An exposed edge of a β-sheet poses two chemical problems for a binder: its backbone needs hydrogen-bond partners in the right register, and the greasy side chains beside it need covering without burying the charged ones nearby. That was the site here, on a camel (Camelus) F-box only protein 39-like sequence, possibly a single domain of the protein. All structures and binding effects below came from computation, and none was measured in a laboratory.

Target: MEQSSQSQHLCPHLSSPLALFQKLTFEFNNNHESLDEELHLLILSCRKLFYFKIWAFLDVKFVERILKSQEEGQCALRTLKVRIYTNRCETNEEDRTLREIYRKYRKLIDSELNYFVIAYPMM

Starting minibinder, 73 residues: SSKDEVVVELIELKLGGGTKIFIKIKYPKSDKDDKDDDDEDKPELQELTVRVDNPKASSKVVLKVIMDLLKNL

Predicted starting complex, target first:
Amino acid sequence: MEQSSQSQHLCPHLSSPLALFQKLTFEFNNNHESLDEELHLLILSCRKLFYFKIWAFLDVKFVERILKSQEEGQCALRTLKVRIYTNRCETNEEDRTLREIYRKYRKLIDSELNYFVIAYPMM
Amino acid sequence: SSKDEVVVELIELKLGGGTKIFIKIKYPKSDKDDKDDDDEDKPELQELTVRVDNPKASSKVVLKVIMDLLKNL
């Protein structure tokens, strides 16, 4: 009670409007610079987030990090769409790793997510 | 919610080196309260789209600038 109105005038913190966003779409040409940790923290900061889509240069393990967080209850995505740009001429190793990640989290993915994750050979 | 009532904010930030950040924030104006749906706790659907052009600045710095901007909206 006392908090809602007087609590310093505010709601906690929502000092970060990030907590209100429900859908995020990003496109970065970050080349070889890793954004994996920062993006993961951003996803966890958006407590109402249910839709995340990104095209960027990312390690395929970024996907596993998100799935693990969801398995642990730290986020509750319903849509995850990731297009990973790689600097290699082919994506065989990335594709194999992505299939292994899918198998590891298959129950979660099939029951909770509209899931689209693919690697592209770029530059 | 592209039907008719979407409030859109467009923000462009210019960083050194020619890097530009375009941020689009969409607030679907579906007004569940105006209708009949009582959603005292249903959050407004807010979408954020970010595109970064000419990323000569560090992408981590760019992301931090975006996050700082969004925290102060």

In the starting model, the binder's third strand paired with the target's strand from Lys23 to Phe28, while its helix lay against target Leu18, Phe28, Leu39 and Leu42. Each step was built on and compared with the best design so far, which I call the reference. Mutated residues always belong to the binder, and the residues they touch belong to the target.

Step 1 changed Leu63 to Trp and Leu70 to Phe in the helix. Leu63 had touched Glu38 and Leu39, and Leu70 had touched Leu18. Computed against the start, the pair was positive for binding and became the reference. Trp63 kept the old partners and added Phe26, Leu35 and Leu42, while Phe70 stayed on Leu18. The broad indole probably filled a hydrophobic hollow better, though neither mutation was tried alone.

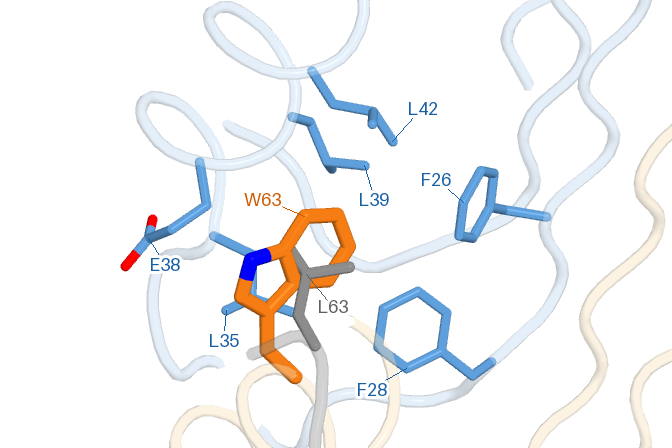
Leu63 to Trp, with the old side chain gray, the new one orange, and target Phe26, Phe28, Leu35, Glu38, Leu39 and Leu42 blue. Throughout, dashed lines are the polar contacts of just the one model drawn; only those that persist from model to model count as bonds in the text.

Step 2 changed Val50 to Tyr and Pro55 to Thr. Val50 had paired with the backbone of Thr25 and Glu27 and rested on Phe26, while the loop proline lay against Asn29. For this variant, predicted affinity fell sharply. No reliable bound arrangement emerged, so I can only suspect that tyrosine crowded the strand pairing or that the loop needed proline's stiffness.

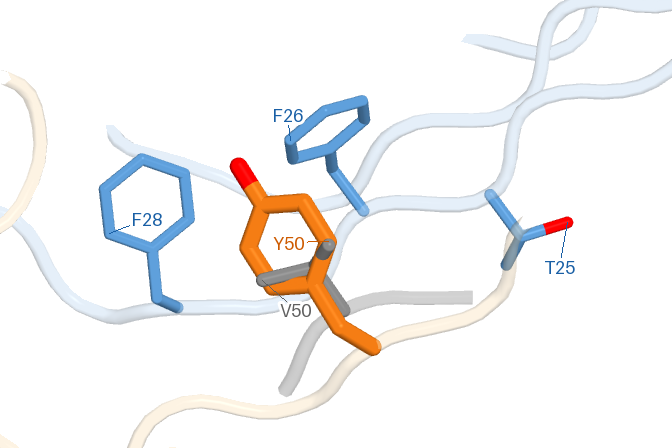
Val50 to Tyr, with the variant laid onto the earlier pose beside target Thr25, Phe26 and Phe28.

Step 3 changed Arg51 to Glu and Ser59 to Asp. Arg51, on the pairing strand, had grazed Glu27. Ser59, at the start of the helix, had hydrogen-bonded to Asn30 and Glu33 and touched Leu35. With these mutations, modelled binding held about steady, and the reference stayed. Asp59 added hydrogen bonds to the backbone of His32 and Glu33, but both new acids sat near target glutamates, so repulsion may have cancelled the gain.

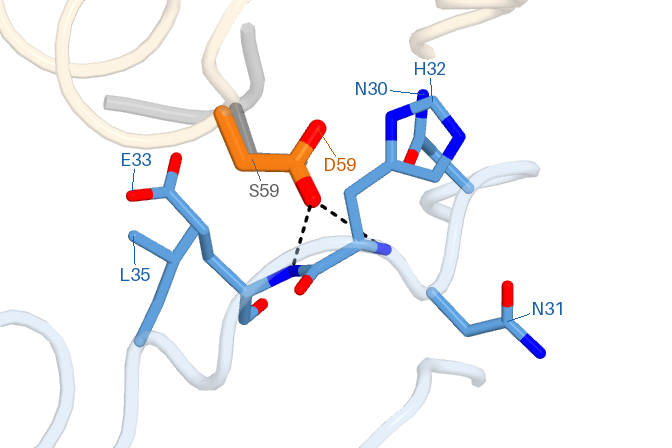
Ser59 to Asp among target Asn30, Asn31, His32, Glu33 and Leu35.

Step 4 changed Ile25 to Glu, in the second strand, and Thr49 to Asp, in the third. They had rested on Phe21 and Thr25, respectively. These substitutions weakened predicted binding and were dropped. Asp49 still touched Thr25, but the new glutamate had no lasting partner. Lost hydrophobic cover on Phe21 was a plausible cause, as was aspartate's poor fit to β-strands.

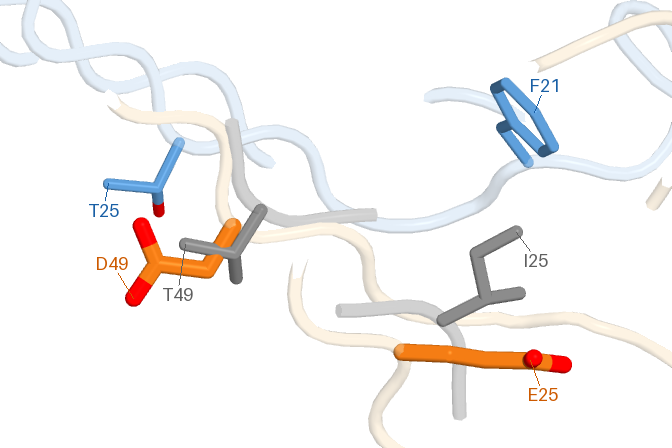
Thr49 to Asp and Ile25 to Glu, with target Phe21 and Thr25.

Step 5 changed Glu47 to Leu and Arg51 to His, strand residues that had lain against Lys23 and brushed Glu27, respectively. Edited this way, the binder was expected to bind less strongly. His51 gained a hydrogen bond to Glu27, but Leu47 only skimmed Lys23 and Thr25, and the preceding loop rearranged its contacts. The new bond apparently did not compensate.

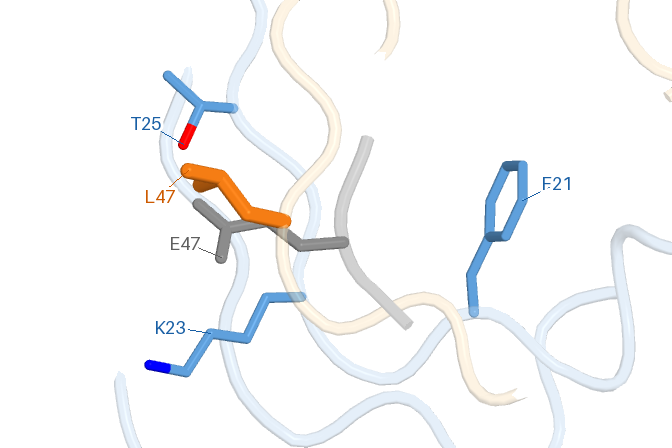
Glu47 to Leu near target Phe21, Lys23 and Thr25.

Step 6 changed Glu47 to Ala and Lys60 to Leu. Glu47 had touched Lys23, while Lys60, in the helix, had made a salt bridge with Glu38 and a hydrogen bond to the Ser34 backbone. The computed result was negative for binding. Ala47 still reached Lys23, but Leu60 merely leaned on Glu38, with both polar interactions gone.

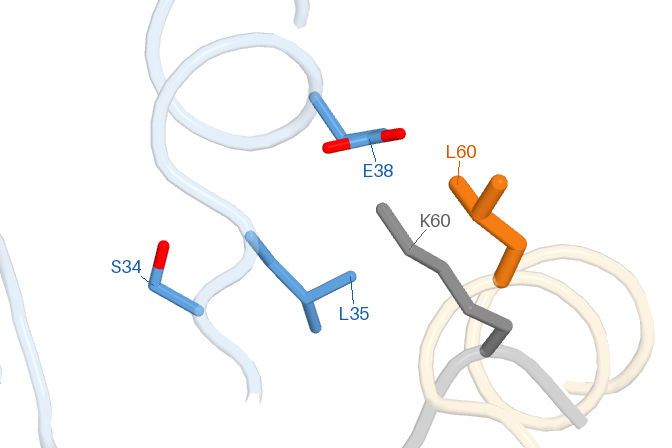
Lys60 to Leu beside target Ser34, Leu35 and Glu38.

Step 7 changed Glu47 to Gln and again Lys60 to Leu, starting from the same contacts. Predicted affinity fell relative to the reference. Gln47 stayed on Lys23, and Leu60 touched Leu35 and Glu38. The shared loss of the salt bridge was the likeliest explanation for both steps, although each also removed the charge at 47.

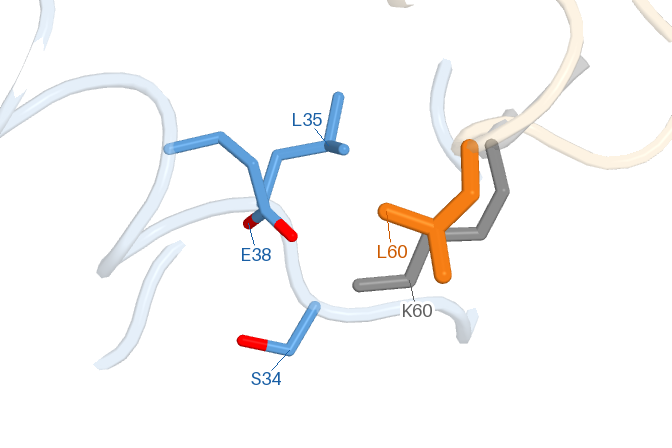
Lys60 to Leu in the Gln47 variant, with target Ser34, Leu35 and Glu38.

Step 8 changed Arg51 to Gln and Val52 to Asp. Arg51 had only grazed Glu27, whereas Val52 had paired with its backbone and covered Phe28. With this pair, modelled binding weakened greatly, and no dependable complex was found. Pressing a carboxylate against an aromatic ring would strip away its water for little return, making Asp52 my main suspect.

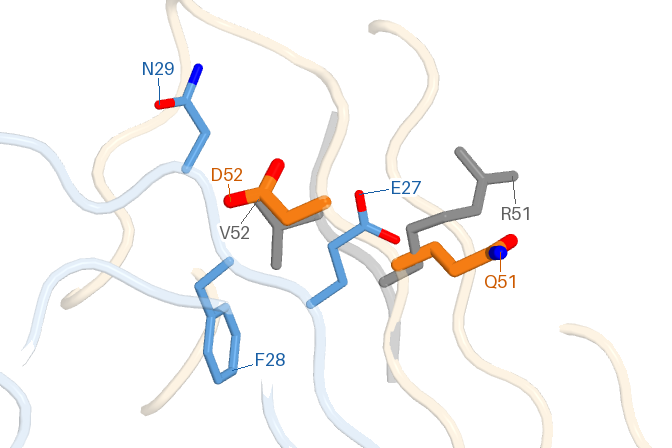
Val52 to Asp and Arg51 to Gln, with target Glu27, Phe28 and Asn29.

Step 9 changed Arg51 to Leu and the terminal Leu73 to His. They had been in faint contact with Glu27 and Pro17, respectively. The mutations severely weakened predicted binding, leaving the binder's placement uncertain. Such light contacts did not explain so large a loss.

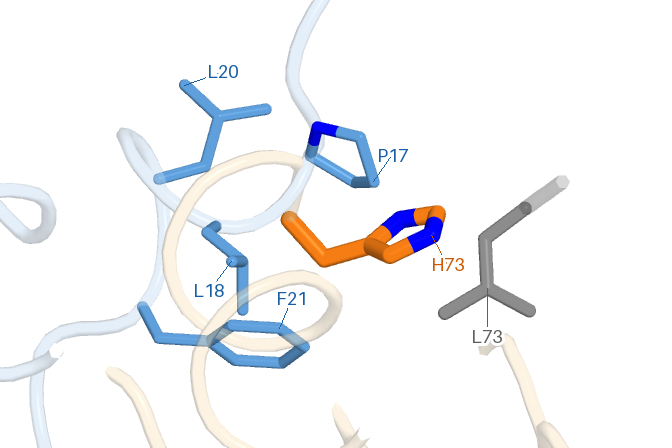
Leu73 to His, with the variant laid onto the earlier pose near target Pro17, Leu18, Leu20 and Phe21.

Step 10 changed Arg51 to Ile, beside Glu27, and Ser59 to Leu, where serine had nestled against Asn30, Glu33 and Leu35. So edited, the binder was expected to bind far less strongly. There was no trustworthy pose to inspect. Both mutations put grease beside polar groups, which may have been costly, but their effects could not be separated.

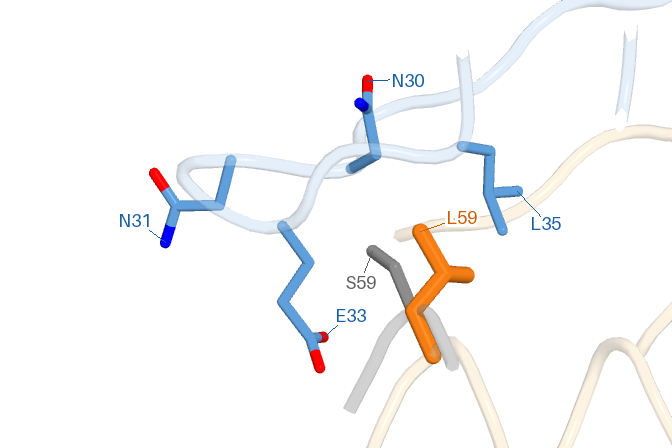
Ser59 to Leu, with target Asn30, Asn31, Glu33 and Leu35.

Step 11 changed Leu48 to Met and Ser59 to Arg. Leu48, on the pairing strand, had covered Phe21 and Leu24, and Ser59 had bonded to Asn30 and Glu33. Computed against the reference, this was negative for binding. Met48 kept the backbone pairing but lost Leu24, Arg59 shifted from Asn30 toward Ser34, and binder Trp63 came off Phe26. Looser hydrophobic packing may have been responsible.

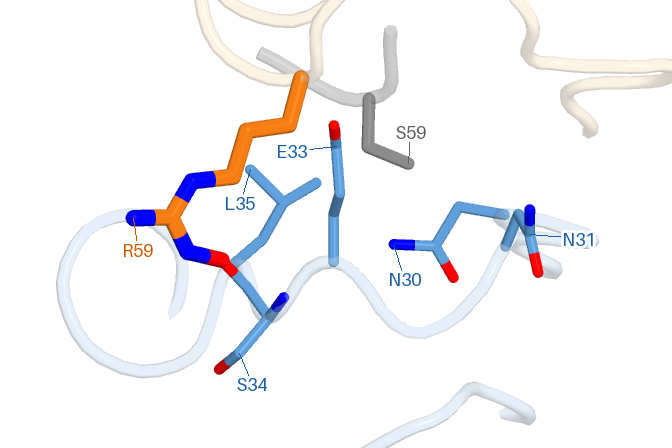
Ser59 to Arg among target Asn30, Asn31, Glu33, Ser34 and Leu35.

Step 12 changed Thr49 to His and Lys56 to Leu. Thr49 had touched Thr25, while Lys56, in a loop, had no regular partner. For this variant, predicted affinity stayed roughly level, and it was not kept. His49 retained Thr25 and hydrogen-bonded to Glu27, and Leu56 brushed Asn31. A bond probably exposed to water may have been worth little.

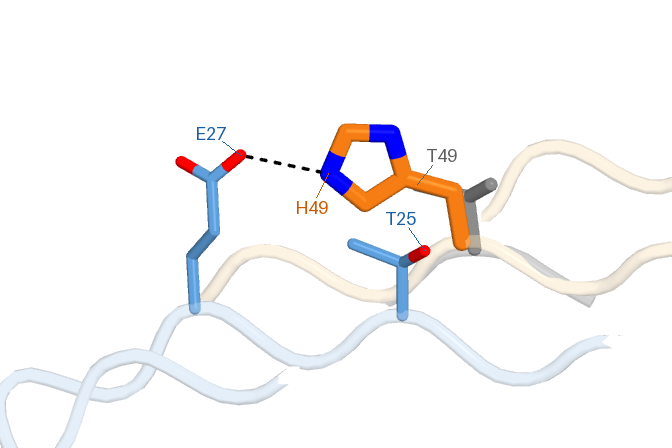
Thr49 to His beside target Thr25 and Glu27.

Step 13 changed Pro43 to Val and Leu48 to Val. The loop proline had made no steady contact, and Leu48 had covered Phe21 and Leu24. With both valines, modelled binding improved, giving a new reference. Val48 kept those partners, and Val43 just reached target Lys48. Binder Val52 gained backbone pairing with Asn29, and binder Leu73 settled on Phe21. Valine's preference for strands may have helped, as might freeing the loop from proline.

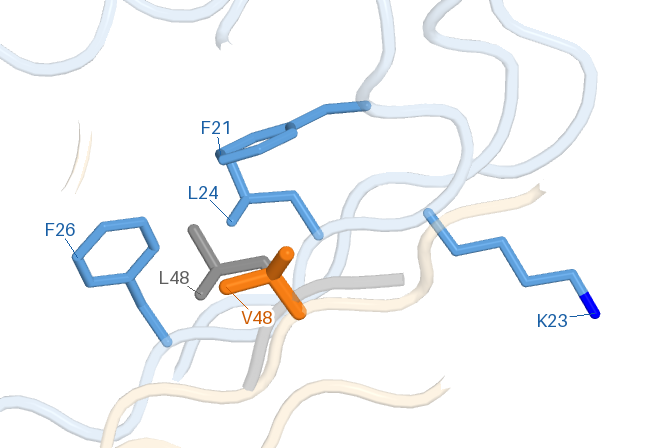
Leu48 to Val, with target Phe21, Lys23, Leu24 and Phe26.

Step 14 changed Leu45 to Val and Gln46 to Tyr, in the loop entering the pairing strand. Leu45 had touched Gln22, while Gln46 had rested on Phe21 and paired with the backbone of Gln22 and Lys23. These mutations strengthened predicted binding and were carried forward. Val45 now touched Gln22, Lys23 and Phe50, and Tyr46 spread over Leu20, Phe21 and Gln22 with the pairing intact. Together they probably buried more nonpolar surface.

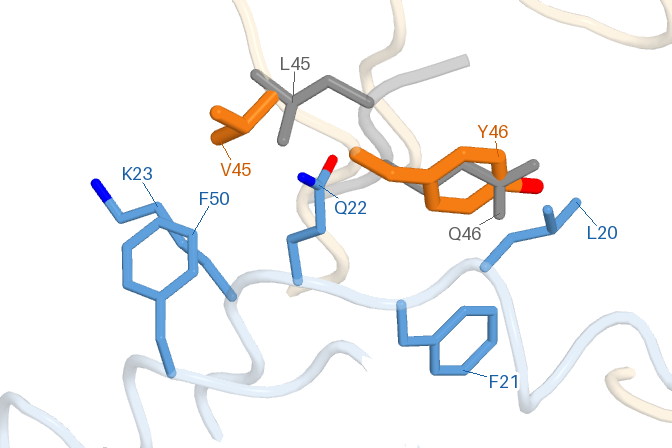
Gln46 to Tyr and Leu45 to Val, with target Leu20, Phe21, Gln22, Lys23 and Phe50.

Step 15 changed Leu13 to Lys, in the first strand and clear of the target, and Glu47 to Thr, against Lys23. Edited thus, the binder was expected to bind about as strongly, so the reference stood. Lys13 found no partner, and Thr47 still touched Lys23. A negative charge at 47 therefore seemed dispensable, at least with a strand-friendly replacement.

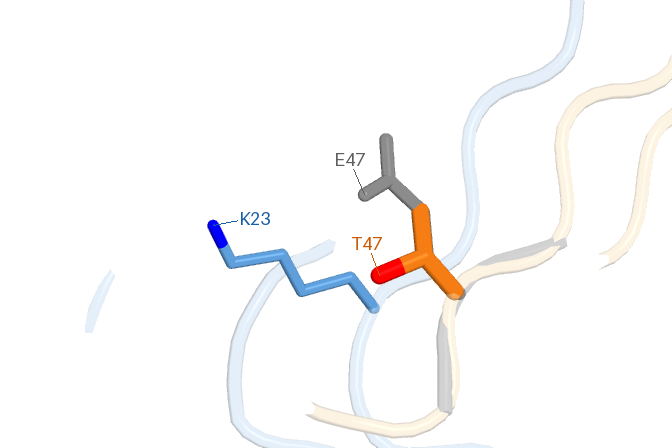
Glu47 to Thr beside target Lys23.

Step 16 changed Val62 to Glu and Phe70 to Trp in the helix. Val62 had no steady target contact, and Phe70 had covered Leu18 and Phe21. The computed outcome was strongly negative for binding. Trp70 added Phe26 and Leu42, but binder Leu73 lost Phe21, and Glu62 stayed unpartnered. The contacts hardly explained the drop; the ring may have been too bulky, or glutamate may have disturbed the binder's own fold.

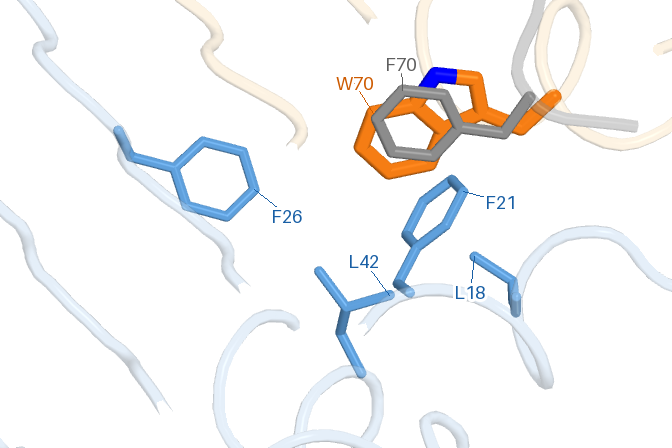
Phe70 to Trp, with the old binder laid onto the new pose beside target Leu18, Phe21, Phe26 and Leu42.

Step 17 changed Tyr46 to Phe and Ser59 to Lys. Tyr46 had covered Leu20, Phe21 and Gln22, while Ser59 had bonded to Asn30 and Glu33 and touched Leu35. Predicted affinity stayed about level, leaving the reference unchanged. Phe46 reproduced tyrosine's contacts, suggesting that the hydroxyl mattered little. Lys59 kept only Leu35, so serine's hydrogen bonds did not appear essential.

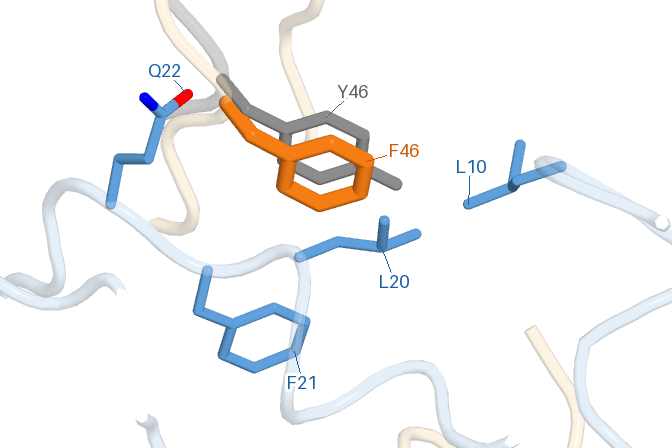
Tyr46 to Phe, with the old binder laid onto the new pose near target Leu10, Leu20, Phe21 and Gln22.

The best design overall was the one from step 14, carrying Pro43 to Val, Leu45 to Val, Gln46 to Tyr, Leu48 to Val, Leu63 to Trp and Leu70 to Phe. It was predicted to bind far better than the start, with a confidently modelled interface.

Final design: SSKDEVVVELIELKLGGGTKIFIKIKYPKSDKDDKDDDDEDKVEVYEVTVRVDNPKASSKVVWKVIMDLFKNL

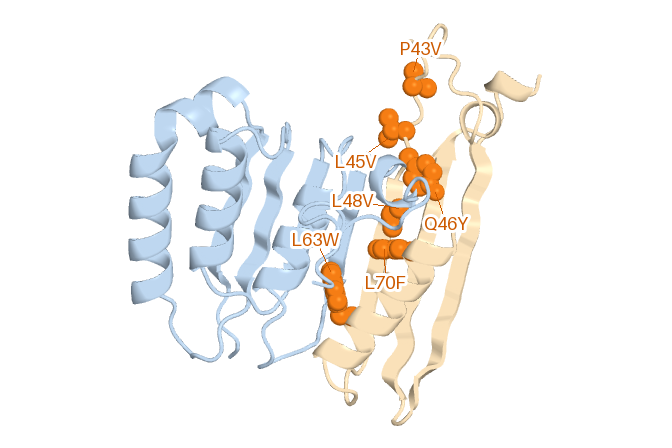
The final complex, with the target pale blue, the binder pale orange, and side chains that differ from the start as orange spheres.

Bearing in mind that the mutations all came in pairs, the predictions favored a binder strand paired along target Gln22 to Asn29, with compact valines at 48, 50 and 52 facing Phe21, Leu24, Phe26 and Phe28. Leading into it, they favored valine at 45 and an aromatic ring at 46 over target Leu20 and Phe21. On the binder's helix, they favored Trp63 in the hollow lined by target Phe26, Phe28, Leu35, Leu39 and Leu42, Phe70 on Leu18 and Phe21, and Lys60 paired with Glu38.

Binder positions 47, 49 and 59 accepted some polar alternatives. The predictions argued for avoiding acids against the target's aromatic rings, extra bulk at binder positions 50 and 70, and leucine or isoleucine at 51, 59 and 60, where the target offered polar and acidic neighbours.